Interviewer: Which surface of the target does the binder cover?

Designer: The target is the PASTA domain of the probable serine/threonine-protein kinase PknB from Bifidobacterium longum. The surface in question is mainly a helix and the loop leading into it, with a mix of charged, small polar and hydrophobic side chains. Every structure and binding outcome here is computed, not measured.

Interviewer: The target sequence is: GPQSTQVPDVKERSQEEARSILESAGFKVNAAVKTEDSADIAKDMVTKTDPAAGQSVPKGTTITIYVSS

The starting antibody Fv, numbered sequentially along each chain, is: VH: EVQLVQSGAEVKKPGESLKISCKGSGYTFTNYYIGWVRQMPGKGLEWMGYIYPSDSDTRYSEKFKVQVTISADKSISTAYLQWSSLKASDTAMYYCARRRIGPSASRALDVWGQGTLVTVSS VL: DIVMTQTPLSLSVTPGQPASISCRSSQSLYLQYGINDLHWYLQKPGQSPQLLIYENLFRYSGVPDRFSGSGSGTDFTLKISRVEAEDVGVYYCMQTRQMPYTFGQGTKVEIK

Modelled complex:
């Protein structure tokens, strides 16, 4: 099966930056982003991913980006 | 609107002290380093150093380490660049600029002040 | 220190034509995931520098899409697909891979 690699930490990046970084690391990225409230992160900036940063998952895994609303 | 507003132009004589300021507004001041960049007349850009205002962690280019002091007062969102004894060779435009903190953050200087012209002449 | 070398040092361009500026570093600026710690700035006449491209890949907010960065490692290019009058000024590359941070010597772009 595909080799596993860690999900890069893209917290506080823009969607465009996060997508570029995640794709360069060998992942697919969901076209649709999800939102969540965050007191610490500026509106529209990435709050987290699913799978989470640091998790080891197979290359080609689709990552969902969450942004602050 | 995110802004860095610098203190006004200065005309000084050699041997005088000087402290110029850079005030941030429109953003969380303690989420950014403040860096200082020198531009001598007709010349390019030189990075001088930066400060992290939250804990006053300060880093200097070796060229400038003994020539200037970088400081900040986070309670008024202001960074400073100061000389204890100016030389004619300190005549230049001085810019402040911010850089986001964080391990995944870009290290670019994204917002710049308008510059402070310092003229040192006999 | 990492030495940043820009070519050309001066460039005269007919409006509407493309322009390219090279920046080479004495050491690799590659960080990870396609990111290089190399940034491009424009200083318009009488103004402070403004960020155009960061990490060689990303346009800063408000920067027109005629500006793009390419290259990796030690060899980088800023491209302007169609030069406009408002693009005149001095362009600088800057590395933030290691301290002291250093700039290229600048490329002056003029309209002929």
């Amino acid at each position: 099966g595909p080799q596993s690699t860690q999900v890069p930490d893209v917290k506080e990046r823009s969607q465009e930056e996060a997508r570029s970084i995640l794709e360069s690391a060998g992942f697919k990225v969901n076209a649709a982003v999800k939102t969540e409230d965050s007191a610490d992160i500026a509106k529209d900036m990435v709050t987290k991913t699913d799978p989470a940063a640091g998790q080891s998952v197979p290359k080609g895994t689709t990552i969902t980006i969450y942004v602050s609303s | 609107e995110v802004q860095l507003v610098q203190s006004g132009a200065e005309v000084k004589k050699p041997g005088e002290s000087l402290k110029i300021s850079c005030k941030g507004s429109g953003y969380t001041f303690t989420n950014y380093y403040i860096g200082w960049v020198r531009q001598m007349p007709g010349k390019g850009l030189e990075w001088m150093g930066y400060i992290y205002p939250s804990d006053s962690d300060t880093r200097y280019s070796e060229k400038f380490k003994v020539q200037v002091t970088i400081s900040a007062d986070k309670s008024i969102s202001t960074a400073y660049l100061q000389w204890s004894s100016l030389k004619a060779s300190d005549t230049a435009m001085y810019y402040c600029a911010r850089r986001r903190i964080g391990p995944s953050a870009s290290r670019a200087l994204d917002v710049w002040g308008q510059g402070t012209l310092v003229t040192v002449s006999s | 220190d990492i030495v940043m070398t820009q070519t050309p040092l001066s460039l005269s361009v007919t409006p509407g034509q493309p322009a390219s500026i090279s920046c080479r570093s004495s050491q690799s600026l590659y960080l990870q995931y396609g990111i290089n710690d190399l940034h491009w700035y424009l200083q318009k006449p009488g103004q402070s520098p403004q960020l155009l491209i960061y990490e060689n890949l990303f346009r800063y907010s408000g920067v027109p899409d005629r500006f793009s960065g390419s290259g990796s490692g030690t060899d980088f290019t800023l491209k302007i697909s169609r030069v406009e009058a408002e693009d005149v000024g001095v362009y600088y590359c800057m590395q933030t891979r290691q301290m002291p941070y250093t700039f290229g010597q600048g490329t002056k772009v003029e309209i002929k």

Would light N36E count as an affinity-maturing change?

Designer: No, predicted affinity stays just as poor. The replacement puts a negative charge in CDR-L1, but neither the start nor the variant has a reliable placement on the target, so there are no contacts to compare. The start remains the incumbent, the best design so far.

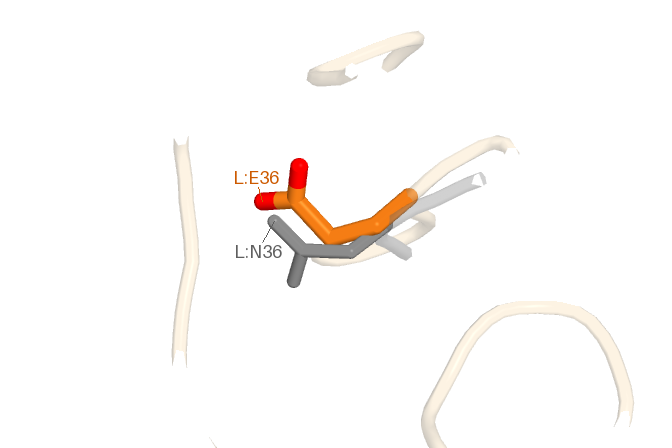
Light N36E, with the old side chain gray and the new one orange; target residues, blue in the close-ups, are too distant to appear here. In every panel, a dashed line is a polar contact in that particular model; the description keeps to bonds found in a majority of the models.

Interviewer: What does heavy R100Y mean for target engagement?

Designer: Probably no change, with an equally poor prediction. Exchanging a positive charge in CDR-H3 for an aromatic ring leaves the binding mode unresolved, and the incumbent stays.

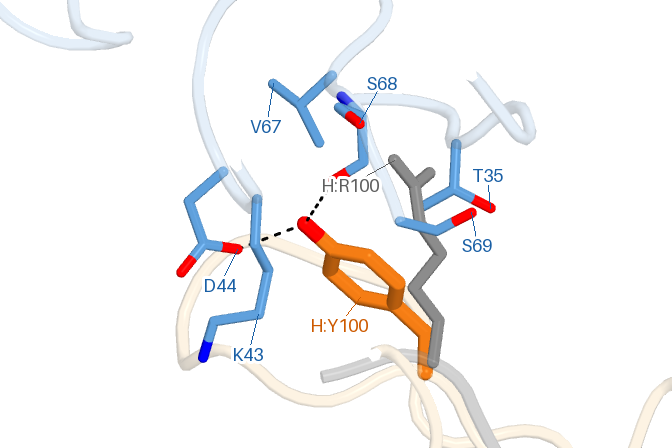
Heavy R100Y, with the old binder laid onto the new pose, near target residues including T35, K43 and D44.

Interviewer: If light N36Y + L57G + M99E go in, what happens to binding?

Designer: Predicted binding stays put. This variant adds a ring to CDR-L1, removes a side chain from CDR-L2 and puts an acid in CDR-L3, yet no dependable pose emerges. None of the three is kept.

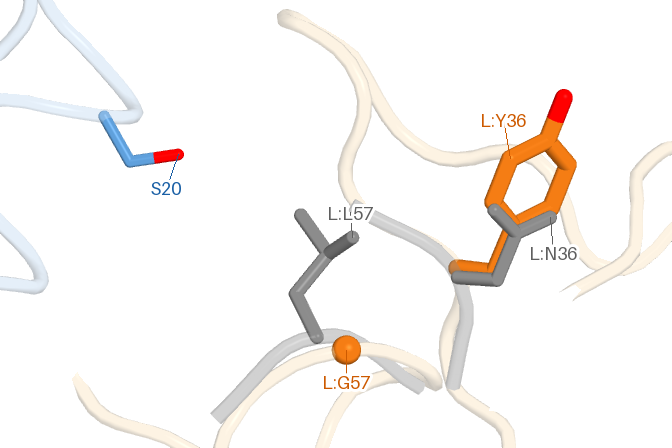
Light L57G and N36Y, with target S20.

Interviewer: Is complex formation favoured or disfavoured by heavy R100K + light Y54R + light L57N?

Designer: Neither; the prediction is as poor as before. Heavy position 100 stays positive, light framework position 54 becomes positive, and light position 57 turns polar. The docking remains uncertain, so the start stands.

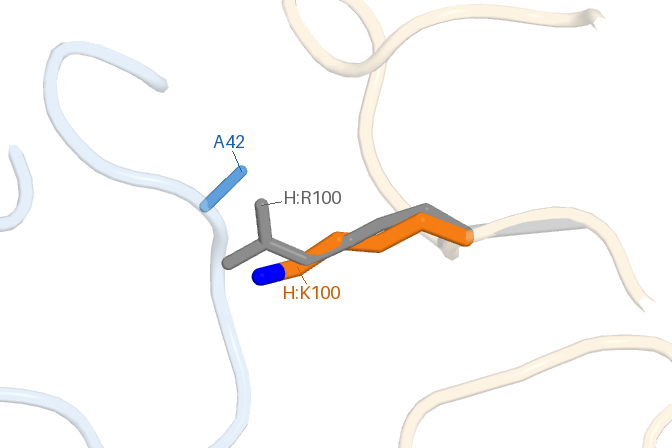
Heavy R100K, with the old binder laid onto the new pose, near target A42.

Interviewer: Does light Y54H + L57S + F58Y reduce binding?

Designer: No, modelled binding holds at the same poor level. All three make the region around CDR-L2 more polar without settling the antibody on a site, and they are dropped.

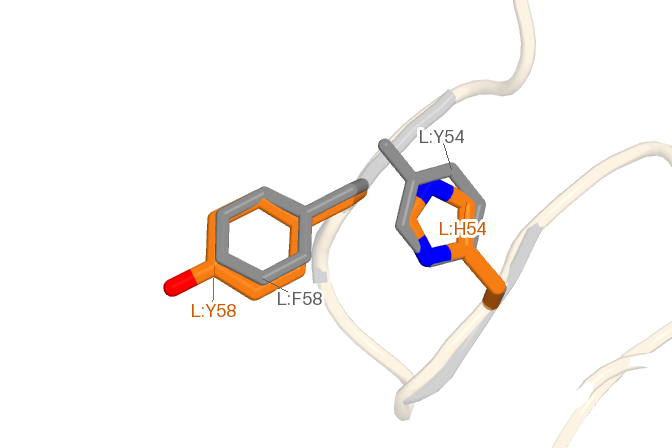
Light F58Y and Y54H, with the old binder laid onto the new pose and no target residue close enough to draw.

Interviewer: Would heavy Y52N + heavy R107K + light L57K mature affinity?

Designer: Yes, the predicted gain is large, and this variant becomes the incumbent. A credible pose now appears, in which light K57 hydrogen-bonds to S20 on the target helix. Lysine offers a donor on a long, flexible arm, where leucine's side chain has none. Heavy N52 and K107 make no consistent contact, though they might affect loop shape. Since the three arrive together, none can take sole credit.

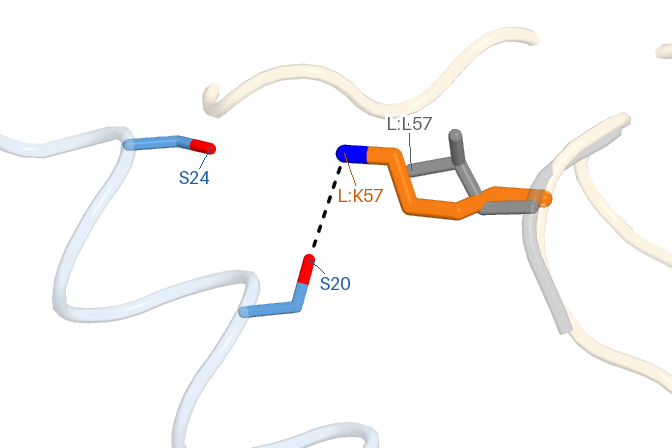
Light L57K, with target S20 and S24.

Interviewer: What do you predict for engagement with light Y54F?

Designer: Probably much weaker engagement, so the tyrosine stays. Light Y54 lies against target E17 and hydrogen-bonds to it. Phenylalanine keeps the ring but lacks the hydroxyl, and the whole pose becomes unreliable. That suggests this acid on the helix needs a polar partner, here supplied by a framework residue.

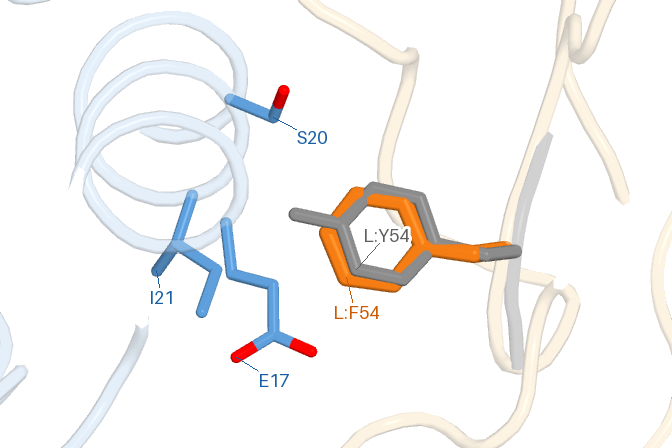
Light Y54F, with the old binder laid onto the new pose, near target E17, S20 and I21.

Interviewer: Suppose light M99E goes in alone. What happens to binding?

Designer: Predicted binding increases, and the replacement joins the incumbent. Neither methionine nor glutamate at this CDR-L3 position touches the target consistently, so the contacts do not explain the gain. The same replacement brings no benefit in the earlier triple, where both its companions and the background differ.

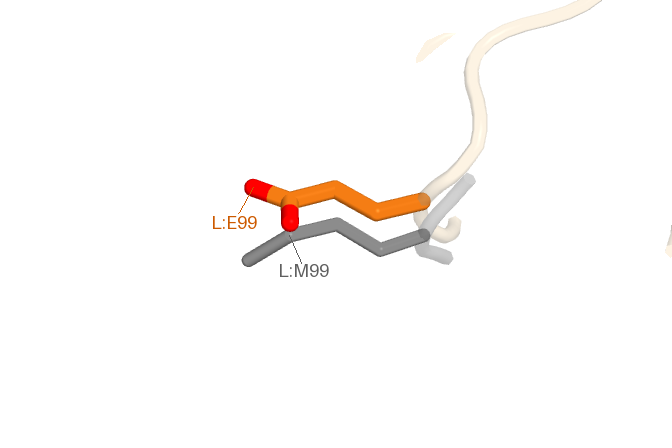
Light M99E, with no target residue close enough to draw.

Interviewer: Does heavy N31R favour or disfavour complex formation?

Designer: It slightly favours it in the prediction, and is carried forward. The CDR-H1 asparagine has no lasting contact, whereas arginine forms a salt bridge with target E12 and a hydrogen bond to the backbone of target D40. Its length and positive charge plausibly suit these acidic loops.

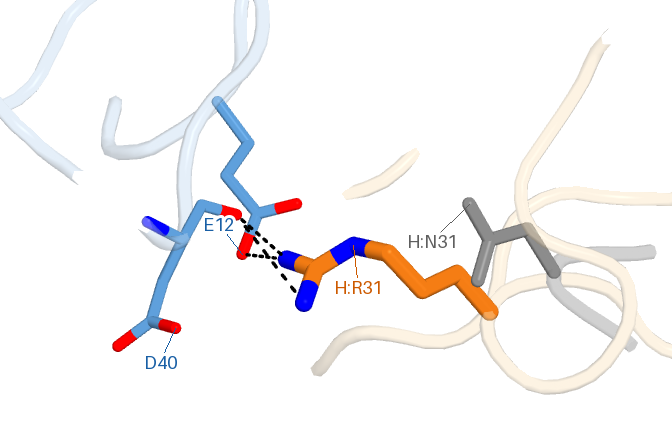
Heavy N31R, with target E12 and D40.

Interviewer: Does heavy S104L + heavy S106D + light G34I reduce binding?

Designer: Yes, it is predicted to, and the incumbent stays. Heavy S104 nestles against target D9, hydrogen-bonds to the backbone of target K11, and bonds through its own backbone to target R13. Leucine only grazes those residues. Heavy S106 just brushes target R13, while aspartate there puts a negative charge near target E17.

Light I34 does pack against target S20, I21 and S24, where glycine hardly reaches S24, and light F58 gains contact with target I21. But the hydrogen bonds from heavy R31 to target D40 and light K57 to target S20 disappear. Lost bonds and repulsion may outweigh the added packing, though no single replacement can be blamed.

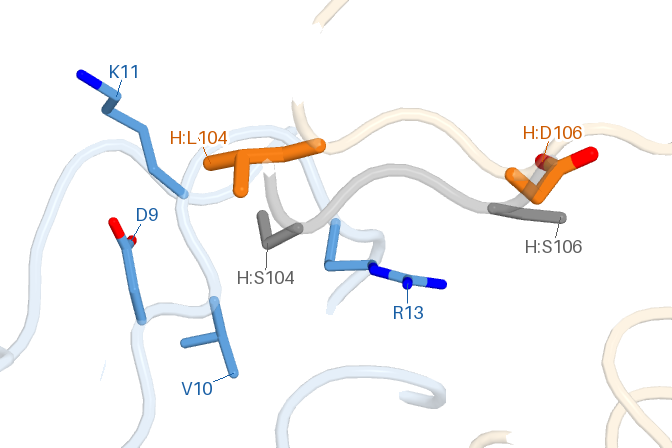
Heavy S104L and S106D, with target D9, V10, K11 and R13.

Interviewer: Would light K57I be an affinity-maturing change?

Designer: No, it erodes predicted affinity, so lysine is retained. Isoleucine only skims target S20 and cannot supply the lysine's hydrogen bond. New packing between heavy R100 and target E12 apparently does not compensate. This single replacement supports a role for light K57 in the earlier gain. Asparagine and serine here fail to rescue the start, so reach or charge may matter too, although those variants carry other changes.

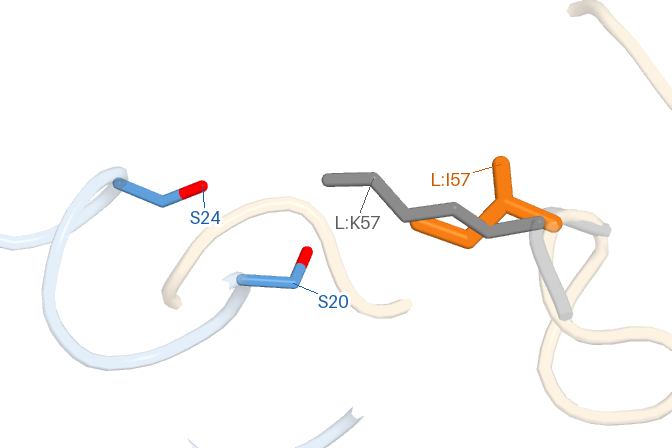
Light K57I, with target S20 and S24.

Interviewer: What is the consequence of heavy R31H for engagement?

Designer: Probably no real change in computed engagement, and arginine stays. Histidine gives up the salt bridge to target E12 and only brushes target D40, while heavy R100 gains packing against E12. Either that compensates, or the heavy R31 contacts are worth little, which would fit their slight original benefit.

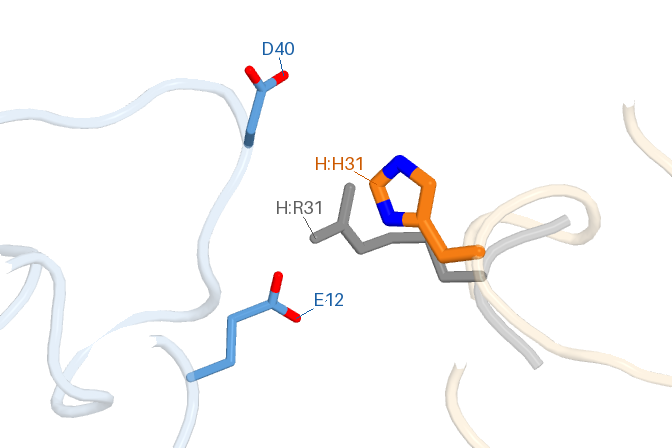
Heavy R31H, with target E12 and D40.

Interviewer: With light Y33N + G34N + E55Q, what happens to binding?

Designer: Predicted binding decreases sharply, and the variant is discarded. In the incumbent, light Y33 covers target P8, I21, S24 and A25, and its backbone hydrogen-bonds to S24. Light G34 has only a glancing contact with target S24. Light E55 forms a salt bridge with target R13, despite lying near the like charge of target E17.

The variant has no trustworthy pose. Removing both the ring from a largely hydrophobic patch and the charge from a salt bridge is a likely cause, but the three effects cannot be separated.

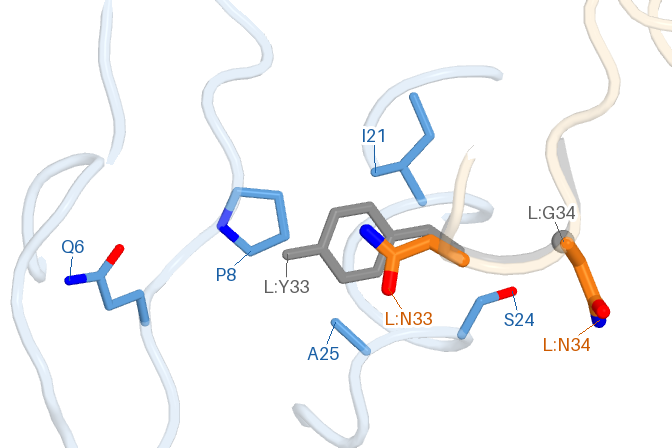
Light Y33N and G34N, with target Q6, P8, I21, S24 and A25.

Interviewer: Is complex formation favoured or disfavoured by heavy R31S + heavy R100Y + light N36Y?

Designer: Disfavoured, by the prediction, so the incumbent stands. Both heavy arginines form salt bridges with target E12. Heavy S31 loses steady contact, and heavy Y100 offers E12 a hydrogen bond and packing, but no charge. Light position 36 makes no regular contact either way. My inference is that target E12 prefers at least one positive partner, and this variant removes both.

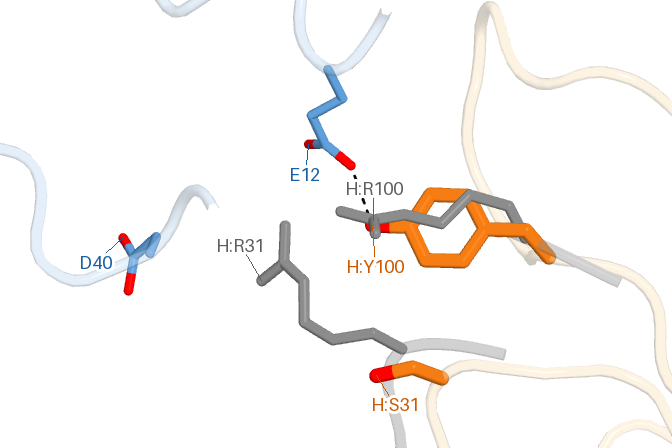
Heavy R100Y and R31S, with target E12 and D40.

Interviewer: Does heavy R31E + light Y33W + light Y54K reduce binding?

Designer: No, modelled binding roughly holds, though the variant does not displace the incumbent. Heavy E31 loses the arginine's contacts with target E12 and D40. Light W33 covers the same patch as tyrosine, without the backbone bond to target S24. Light K54 replaces the tyrosine's hydrogen bond and packing at target E17 with a salt bridge, but sits near the positive target R13.

Elsewhere, heavy S104 loses its bond to target K11, and light E55 is no longer close to target E17. Gains and losses may cancel. Unlike phenylalanine, lysine still gives that acid a polar partner, which could be why it is tolerated.

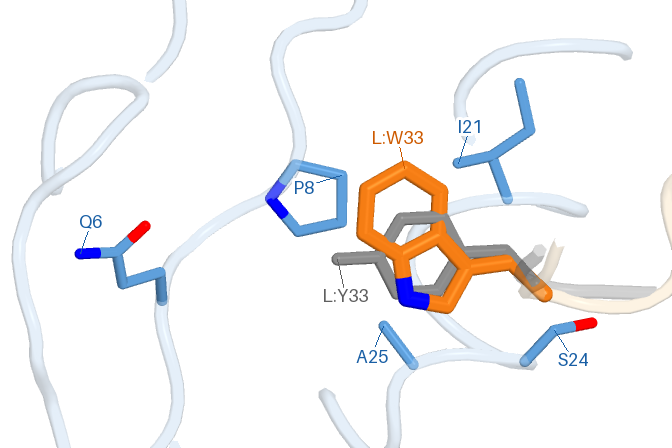
Light Y33W within the triple replacement, with target Q6, P8, I21, S24 and A25.

Interviewer: Would light Y33W alone mature affinity?

Designer: No, predicted affinity stays about flat, and tyrosine is kept. Tryptophan retains the packing against target P8, I21 and A25 and the backbone bond to target S24, but no longer packs against that serine. Heavy R100 picks up contact with target E12, and light F58 with target E16. The patch seems to accept either aromatic, with no reward for the larger one.

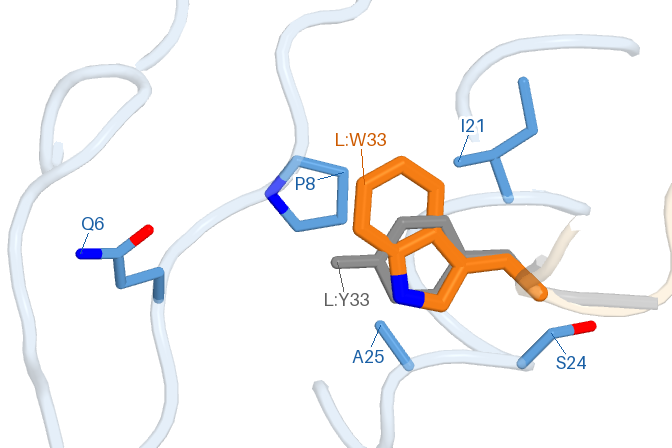
Light Y33W alone, with target Q6, P8, I21, S24 and A25.

Interviewer: What do you expect heavy A105W to do to engagement?

Designer: Weaker engagement is expected, so alanine stays. It scarcely meets target R13, whereas tryptophan rests against target E12. However, heavy R31 and S104 lose their hydrogen bonds to the target backbone at D40 and K11. The bulky ring may shift the loops out of bonding position.

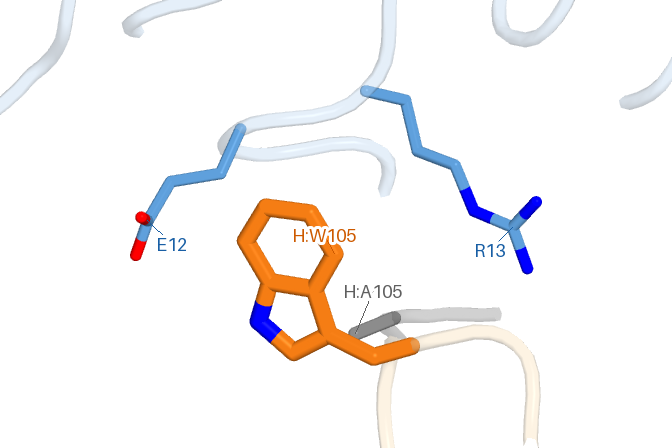
Heavy A105W, with target E12 and R13.

Interviewer: Which design comes out best overall?

Designer: The one carrying heavy N31R + Y52N + R107K and light L57K + M99E. It is predicted to bind far better than the start, with moderate confidence in the interface.

Its sequence is: VH: EVQLVQSGAEVKKPGESLKISCKGSGYTFTRYYIGWVRQMPGKGLEWMGYINPSDSDTRYSEKFKVQVTISADKSISTAYLQWSSLKASDTAMYYCARRRIGPSASKALDVWGQGTLVTVSS VL: DIVMTQTPLSLSVTPGQPASISCRSSQSLYLQYGINDLHWYLQKPGQSPQLLIYENKFRYSGVPDRFSGSGSGTDFTLKISRVEAEDVGVYYCMQTRQEPYTFGQGTKVEIK

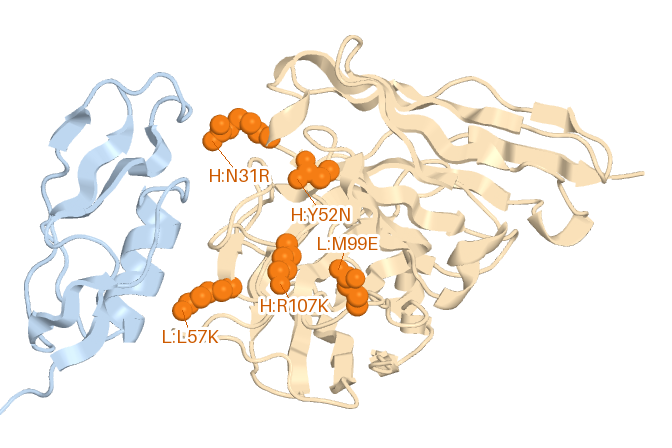
The whole final complex, with the target pale blue, the binder pale orange and side chains that differ from the start as orange spheres.

Interviewer: What does this target want from a binder?

Designer: Along the helix, the predictions favour polar partners: light Y54 for target E17, with lysine tolerated in one combination, and light K57 for target S20. They favour an aromatic at light position 33 over target P8, I21 and A25. Light I35 adds packing against target I21, and light F58 against target E17 and S20.

At the loop, they favour complementary charges, with light E55 facing target R13 and heavy R100 facing target E12, helped slightly by heavy R31. The small, polar heavy S104 fits against the target backbone. Light E99 also helps, for reasons the contacts do not reveal.

They argue against purely hydrophobic side chains at light positions 54 and 57, and against bulk at the tip of CDR-H3. Less certainly, because the evidence comes from combinations, they discourage another acid near target E17 or the removal of both positive partners of target E12. Here, extra packing gained at the cost of hydrogen bonds tends to lower predicted binding.